The target is effector-associated constant component EACC1, from Streptomycetaceae.

Target sequence: MELEVQVHGGGDRGSDLRSLHAWLGADPAVRRSAAVSFVEGSAEPGSMGGLLEAVQLVTENGWSAASFVMTVVTWRQTRSRPPRVTVRRGDVEVTLLEGTDTEVRQVLEMLAQQPGSVEDGE

Starting nanobody, numbered sequentially along the chain: QVQLVESGGGLVQAGGSLKVSCAASGRTISDYSMAWFRQAPGKEREFVSGILFDTALVYADSVKGRFTISRDNTKNTVSLQMDSLKPEDTAVYYCAALSRTGPIRLSPDNFGYWGQGTQVTVSS

A model of the two together, with the target as the first chain:
């Protein structure tokens, strides 16, 4: 499964994305079951290189949606200007707004779970 | 029980705009996740956009940047503003509701309440 995470409305987007990448890479459960990388835009004429646009996760079997969700939620709480977070999975894009911790977790878990891996989702 | 009635469909030229609305009665829409689905002739019903409780706005990639979902709790309505319309957007548009119980999934089978639909036709 591939997830792409973008941030908006916080401080510097590049700084926020580098921080998020570091937090996801430091979580043992995420590190064991996903490859976390940057997504860069095209270089502009006269530019030294591409701009950071997103953090990408490529997940494997044994992936923990709960660890991903907790890391993103906790990371946002550490920002002086918490950014809005958009998560893309396949052809669906979700922008997180307000909500209870339970509701936010349910939405992120829906996005972060692989199809057919939920056996008790009644 | 919530009852849903769509309105605002019609014929529009490609590149034009249209707003469809969904009026709910019987229950307050803030108690539901609200979504728009569409069905073109010969195709399966597909997800377009949704408001999941108060928590998230969701768009299918095919409509991102062109369509805007909104909710007015005072009027108990959900609306879909459709800009930069293409002939491929031609379909019957359905309003649907999902109660707060159970897992969140964006397939039509997961939504328990539906309107009768409103036709949107985009000519080239």
């Amino acid at each position: 499964m591939e997830l792409e995470v973008q941030v908006h409305g916080g401080g510097d987007r590049g700084s926020d994305l580098r921080s998020l990448h570091a937090w996801l890479g430091a979580d043992p459960a995420v590190r064991r079951s996903a490859a976390v990388s940057f997504v860069e835009g095209s270089a502009e004429p006269g530019s030294m290189g591409g701009l950071l646009e997103a953090v990408q996760l490529v997940t494997e079997n044994g992936w923990s949606a709960a660890s991903f969700v907790m890391t993103v939620v906790t990371w946002r709480q550490t920002r002086s200007r918490p950014p809005r977070v958009t998560v893309r999975r396949g052809d669906v894009e979700v922008t997180l707004l307000e909500g209870t911790d339970t509701e936010v977790r349910q939405v992120l878990e829906m996005l972060a779970q692989q199809p057919g891996s939920v056996e008790d989702g009644e | 029980q919530v009852q849903l009635v769509e309105s605002g469909g019609g014929l529009v030229q490609a590149g034009g705009s249209l707003k469809v609305s969904c009026a709910a009665s019987g229950r307050t829409i803030s108690d539901y996740s609200m979504a728009w689905f569409r069905q073109a002739p010969g195709k399966e019903r597909e997800f377009v956009s949704g408001i999941l409780f108060d928590t998230a706005l969701v768009y299918a990639d095919s409509v991102k940047g062109r369509f805007t979902i909104s909710r007015d709790n005072t009027k108990n309505t959900v609306s879909l503003q459709m800009d930069s319309l293409k002939p491929e957007d031609t379909a019957v548009y359905y309003c649907a509701a999902l109660s707060r119980t159970g897992p969140i999934r964006l397939s039509p089978d997961n939504f328990g309440y539906w309107g009768q639909g409103t036709q949107v036709t985009v000519s080239s």

All structures and binding effects described here are predicted by computation, and none has been measured.

What happens when the nanobody takes two CDR2 mutations, L52I and Y59I? L52 rests against V107 on a target helix, while Y59 forms a backbone hydrogen bond with E93 on a target strand.

Prediction: The candidate ranks better and becomes the parent sequence. I52 still meets V107, and I59 keeps the backbone bond. Isoleucine favors extended strands and may steady this stretch, but the unchanged contacts do not reveal which mutation helps.

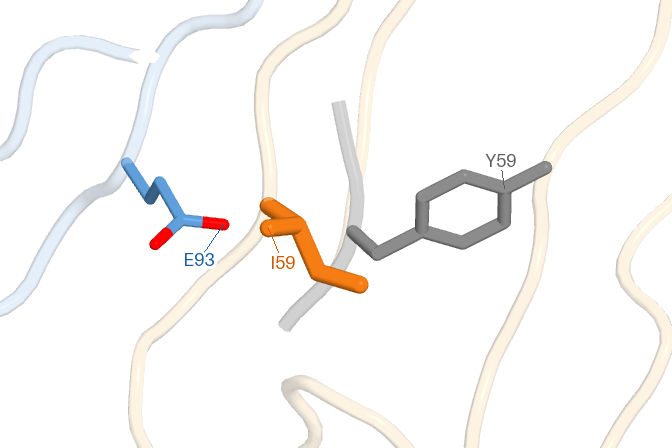
Y59I beside target E93, with the old side chain in gray, the new one in orange and the target in blue. Only one of the repeated predictions is pictured each time, with dashes for its possible hydrogen bonds; the text follows the consensus of the predictions, so the two can differ.

How does the parent sequence respond to I52F, G102N and L106T? I52 contacts target V107. In CDR3, G102 has no stable partner and L106 lies against target M110.

Prediction: This candidate scores below the parent. F52 loses the hold on V107, N102 finds no partner, and T106 only grazes M110. Two hydrophobic contacts fade together, which probably accounts for the decline.

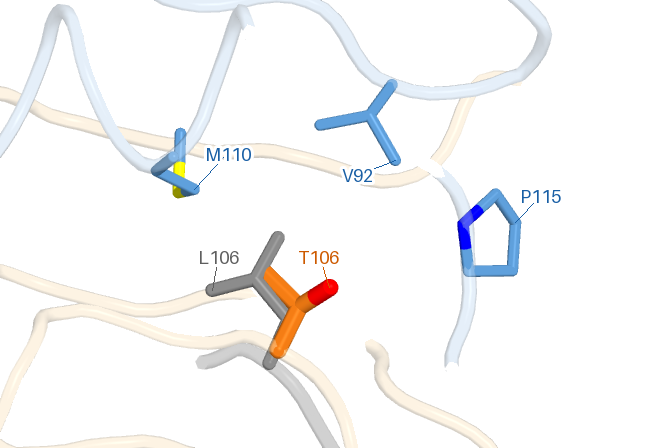
L106T with target V92, M110 and P115.

What about I52T with R105Q? I52 sits against target V107, whereas R105 in CDR3 only brushes the target's Q113 and E122.

Prediction: The candidate ranks far worse, and no reliable binding pose emerges. Threonine puts a hydroxyl where a nonpolar side chain met valine, and glutamine removes a positive charge facing an acidic target. Either could contribute.

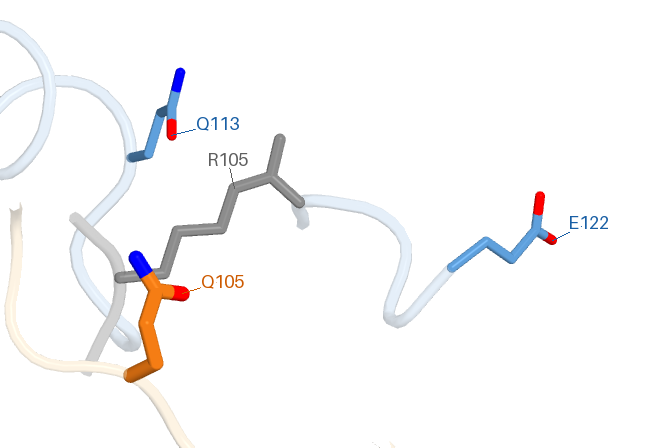
R105Q, overlaid on the parent's pose, with target Q113 and E122.

What do A56F and I59V do in CDR2? A56 nestles between the target's L96 and V107, and I59 pairs through its backbone with target E93.

Prediction: Predicted affinity decreases sharply, and the nanobody cannot be placed with confidence. Valine can make the same backbone bond as isoleucine, so the likelier cause is a phenyl ring crowding the space of a methyl group, though the mutations are not tested apart.

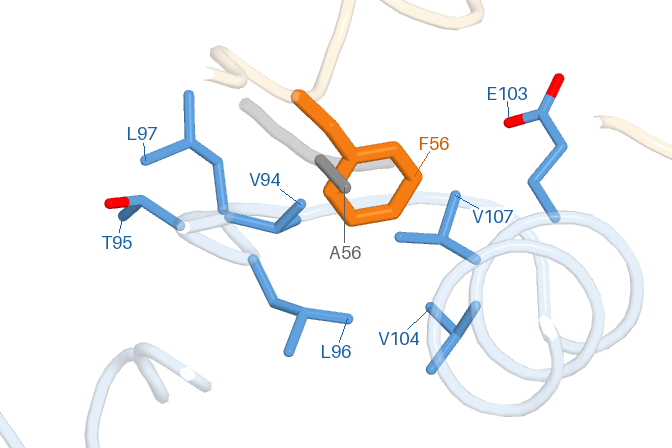
A56F among target residues V94 to L97, E103, V104 and V107.

What is the effect of I104P alone? This CDR3 isoleucine leans on Q106 and M110 of the target helix.

Prediction: The candidate scores far below the parent, with no dependable pose. Proline restricts the backbone and shortens the side chain's reach, which the loop apparently cannot accommodate in this particular sequence.

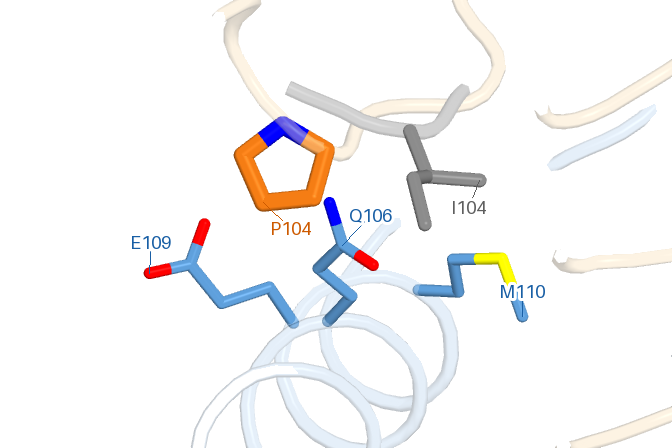
I104P near target Q106, E109 and M110.

How does F53L fare? F53 is in CDR2 but makes no lasting contact with the target.

Prediction: It ranks about level with the parent, which is kept. L53 reaches E103 and Q106 on the target helix, while its neighbor I52 loses contact with target V107. The gain and the loss may cancel.

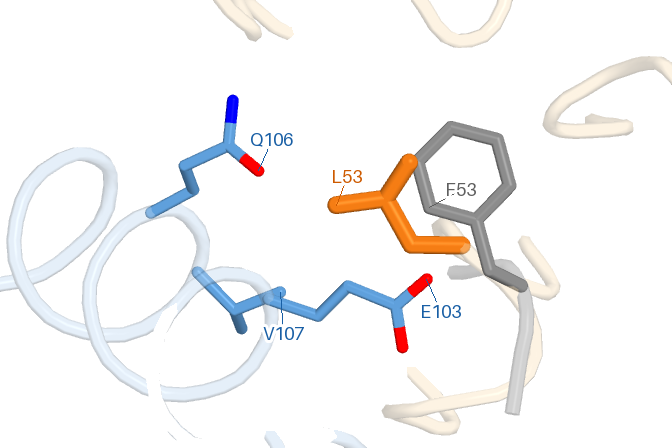
F53L with target E103, Q106 and V107.

And F53W? This mutation replaces the same unengaged phenylalanine with a larger, two-ring side chain.

Prediction: Predicted affinity increases greatly, and the candidate becomes the parent sequence. W53 lies against the target's E103 and Q106. Elsewhere, nanobody T55 gains a contact with target E98, and nanobody I104 with target V107. The broad indole plausibly covers the carbon portions of these long polar side chains while letting its neighbors settle against the target.

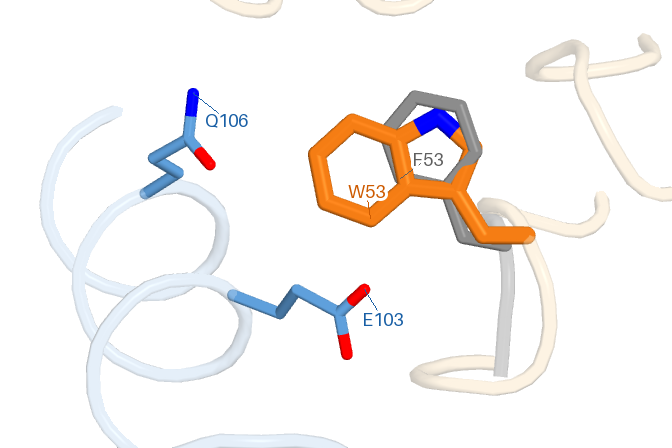
F53W beside target E103 and Q106.

What follows from L57F, I59H and I104L together? L57 makes a backbone hydrogen bond to target T95 and rests on target L97. I59 bonds likewise to target E93, and I104 touches the target's Q106, V107 and M110.

Prediction: The candidate ranks worse. All three new residues keep the old partners, and A56 regains contact with target L96, so the contacts explain little. One possible cost is that framework K64 now sits near target R88, pairing two positive charges.

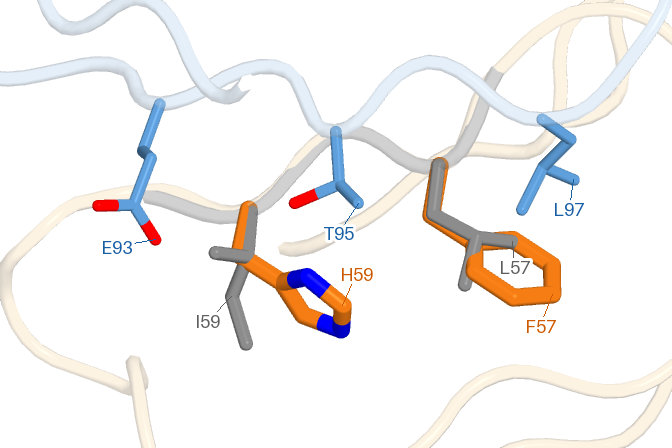
L57F and I59H with target E93, T95 and L97.

What if V58A, S99P and I104P are combined? V58 in CDR2 lies on target V94, S99 in CDR3 has no steady partner, and I104 covers the target's Q106, V107 and M110.

Prediction: The candidate scores above the parent, and all three mutations are carried forward. A58 only skims target E93 and V94, P99 makes no stable contact, and P104 keeps all three helix partners. A56 meets target L96, and framework D61 gains a salt bridge to target R88, although it also nears the like-charged E93. T55 loses target E98.

The prolines may hold CDR3 in a suitable shape, but no single mutation can be credited. I104P scored far below its parent earlier, so its effect seems to depend on the surrounding sequence, which now includes W53, A58 and P99.

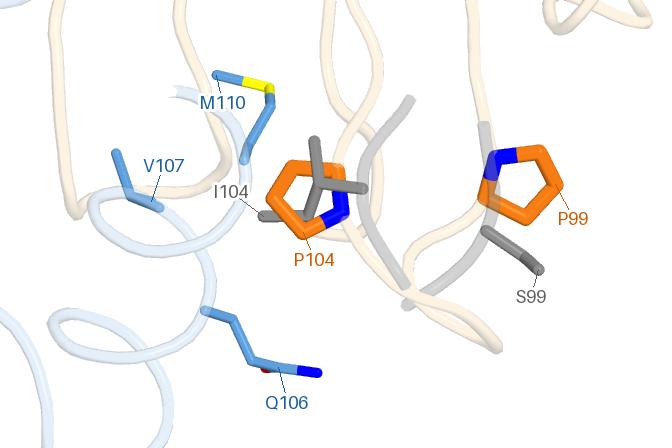
I104P and S99P with target Q106, V107 and M110.

What does the reversal W53F do in this new parent sequence? W53 spans the target's E103 and Q106.

Prediction: The candidate ranks far worse. F53 keeps E103 but loses Q106, and nanobody P104 slips off target V107. I52 picks up target M110 and T55 gains a hydrogen bond to E103, but these evidently do not compensate. Position 53 has now been tested alone in both directions, and each comparison strongly favors tryptophan, probably for its wider surface.

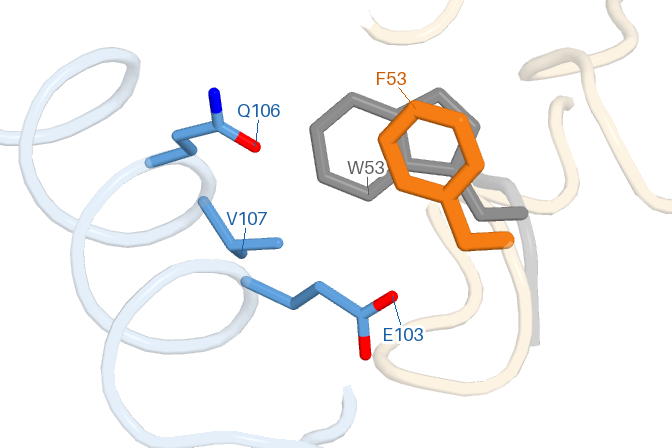
W53F with target E103, Q106 and V107.

How does L57M compare? L57 bonds to the backbone of target T95 and sets its side chain against target L97.

Prediction: Predicted affinity is essentially unchanged, and L57 stays. M57 preserves both interactions, suggesting that a flexible hydrophobic side chain of similar size can do the same job.

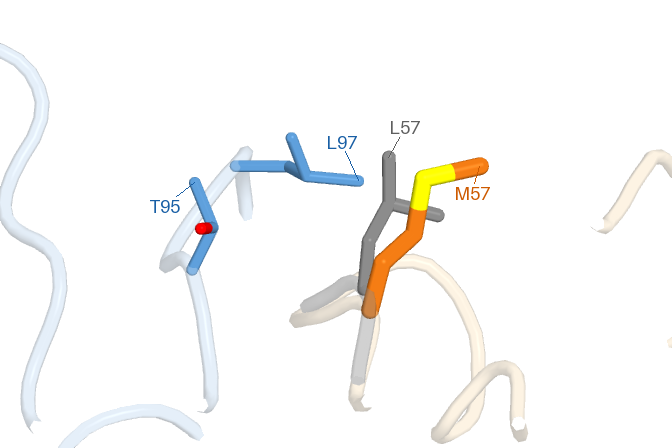
L57M beside target T95 and L97.

What comes of W53F, T55S and P104L? W53 contacts target E103 and Q106. T55 makes a backbone bond to target L97 and fits against the helix at E103, V104 and V107. Nanobody P104 meets the target's Q106, V107 and M110.

Prediction: This candidate scores far below the parent. F53 hardly reaches its two partners, while L104 keeps all of its own. S55 retains the backbone bond and hydrogen bonds to E103, but without threonine's methyl group it loses both valines. W53F alone causes a large drop, so the added cost of the other mutations is uncertain.

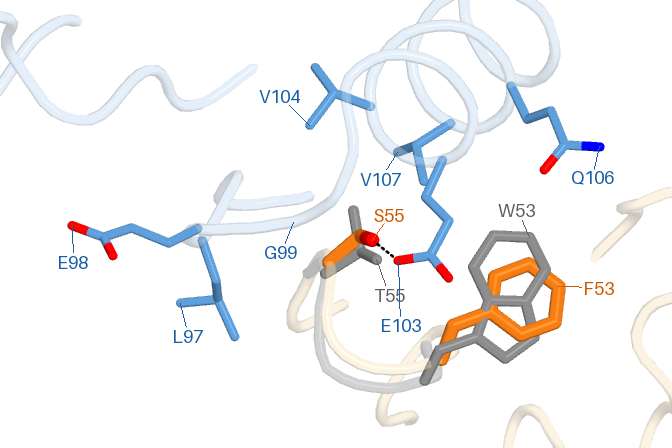
T55S and W53F with target L97 to G99, E103, V104, Q106 and V107.

How do I52M, T55R and A56H affect CDR2? All three original residues touch target V107. T55 also engages the target's L97, E103 and V104, and A56 touches its L96.

Prediction: Predicted affinity decreases steeply, and the model finds no convincing pose. Arginine and histidine bring bulk and polarity to a snug, largely hydrophobic spot between strand and helix. Crowding there is a reasonable guess, though the three effects cannot be separated.

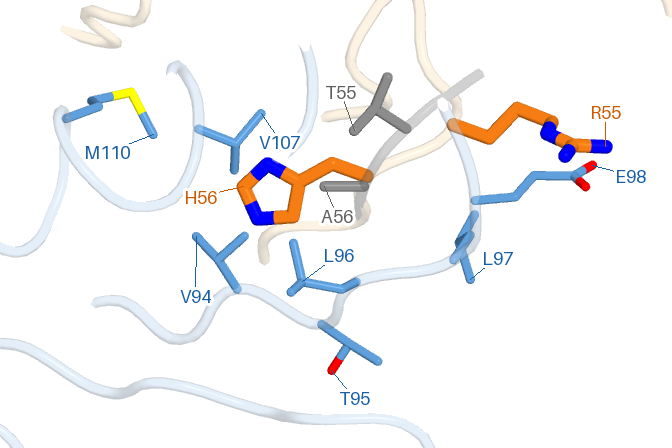
T55R and A56H, overlaid on the parent's pose, with target V94 to E98, V107 and M110.

What is the result of T55L, R100E and L106V? T55 sits between target L97 and the helix. In CDR3, R100 forms a salt bridge with target E103, and L106 rests on target M110.

Prediction: The candidate ranks far worse, leaving its placement unresolved. Glutamate at 100 would turn attraction to E103 into repulsion. Leucine may also be too large at 55 and valine too short at 106, so several causes are possible.

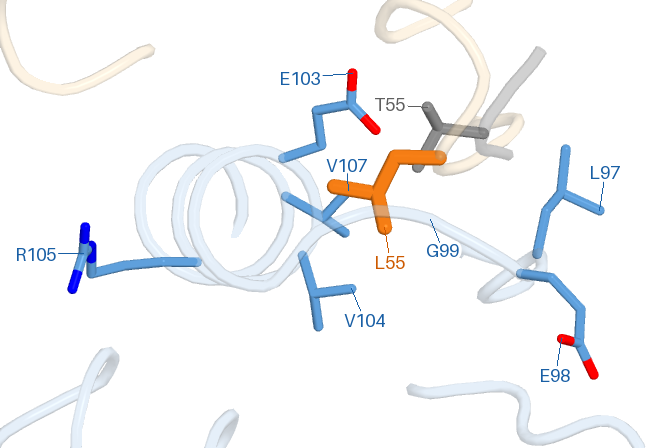
T55L with target L97 to G99, E103 to R105, and V107.

What happens with I52F, L57T and I59K? I52 touches target V107, L57 lies on target L97, and the backbones of L57 and I59 pair with target T95 and E93.

Prediction: The score falls far below the parent's, and no trustworthy complex is predicted. Phenylalanine at 52 lost V107 in an earlier candidate, and threonine offers L97 less hydrophobic surface. Both may matter, while lysine's part is unknown.

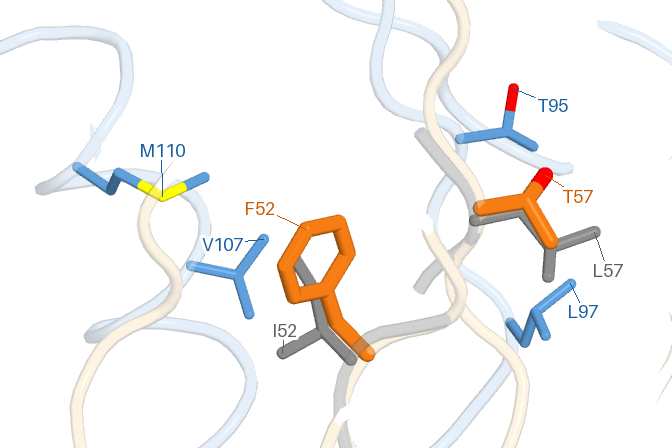
L57T and I52F, overlaid on the parent's pose, with target T95, L97, V107 and M110.

What does D54N change? D54 in CDR2 has only a glancing contact with the target's L97 and E98.

Prediction: The two sequences rank about the same, and D54 is retained. N54 stays just as peripheral, probably too far from E98 for the removal of a negative charge to count for much.

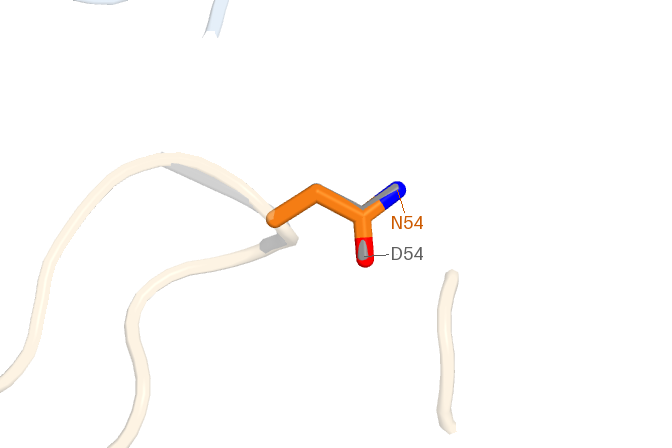
D54N, with no target residue close enough to be drawn.

How about R105K? In the current parent sequence, R105 of CDR3 forms a salt bridge with D120 in a target loop.

Prediction: The candidate scores on a par with the parent, which stays in place. K105 gives up the bridge and only brushes target M110. Framework D61 also loses both its bridge to target R88 and its unfavorable closeness to target E93. These charge pairs seem to add little on balance, perhaps because they are exposed to water.

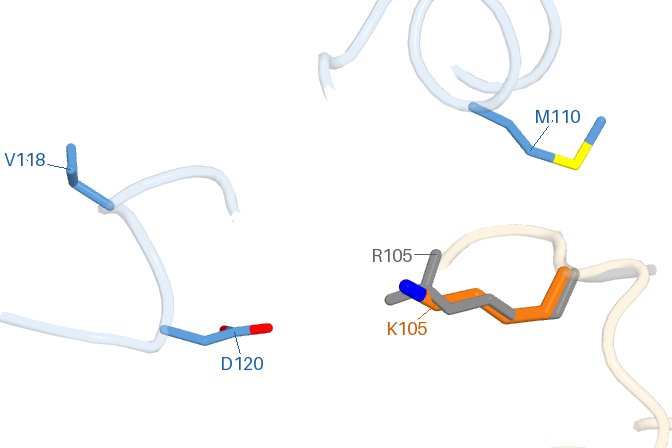
R105K with target M110, V118 and D120.

What do T55S, I59Y and P104I do together? T55 engages the target's L97, E103, V104 and V107, and I59 pairs with the backbone of target E93. Nanobody P104 rests on the target's Q106, V107 and M110.

Prediction: The candidate ranks far worse, with no well-defined pose. Y59 and I104 both occur in the starting nanobody, where they contact the target, so suspicion falls on the loss of T55's methyl group. The two reversals could also suit this sequence poorly.

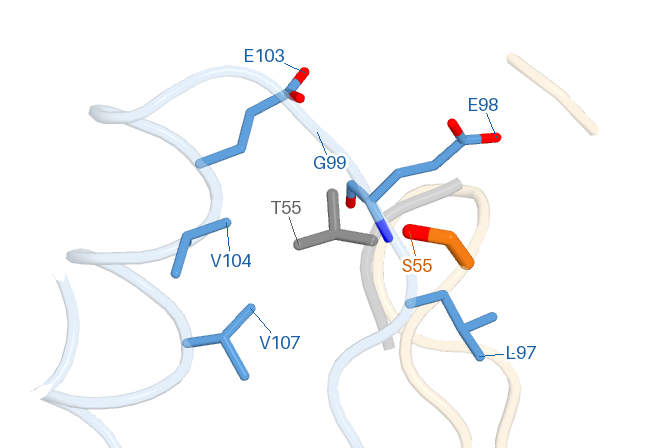
T55S, overlaid on the parent's pose, with target L97 to G99, E103, V104 and V107.

The best design carries L52I, F53W, V58A, Y59I, S99P and I104P. It ranks far better than the starting nanobody, and its interface is predicted with confidence.

Final sequence: QVQLVESGGGLVQAGGSLKVSCAASGRTISDYSMAWFRQAPGKEREFVSGIIWDTALAIADSVKGRFTISRDNTKNTVSLQMDSLKPEDTAVYYCAALPRTGPPRLSPDNFGYWGQGTQVTVSS

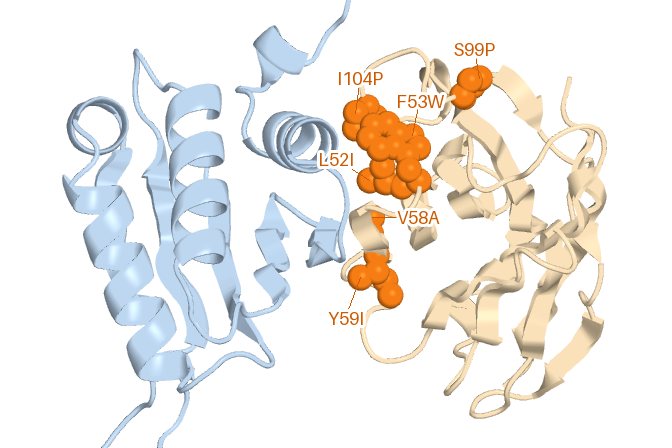
The final complex, with the target in pale blue, the nanobody in pale orange and the side chains that differ from the start as orange spheres.

The predictions favor a binder that pairs with the target's strand and covers the neighboring helix. Nanobody positions 55, 57 and 59 make backbone hydrogen bonds to target L97, T95 and E93. Leucine or methionine suits 57, and the best design has isoleucine at 59. Around target V107, the preferred side chains are compact and mostly nonpolar: isoleucine at 52, threonine at 55 and alanine at 56. The clearest single preference is tryptophan at 53, across target E103 and Q106.

In CDR3, the favored design places P104 and L106 against target M110, with the proline succeeding only alongside other mutations. R100 complements target E103, and framework F47, D61 and K64 meet the target's V92, R88 and E93. Position 54 tolerates asparagine, and 105 tolerates lysine.

The predictions argue most directly against returning to phenylalanine at 53. On evidence from combined mutations, they also discourage bulky residues at 55 and 56, serine at 55, aromatic or polar residues at 52, shorter side chains at 106 and a negative charge at 100.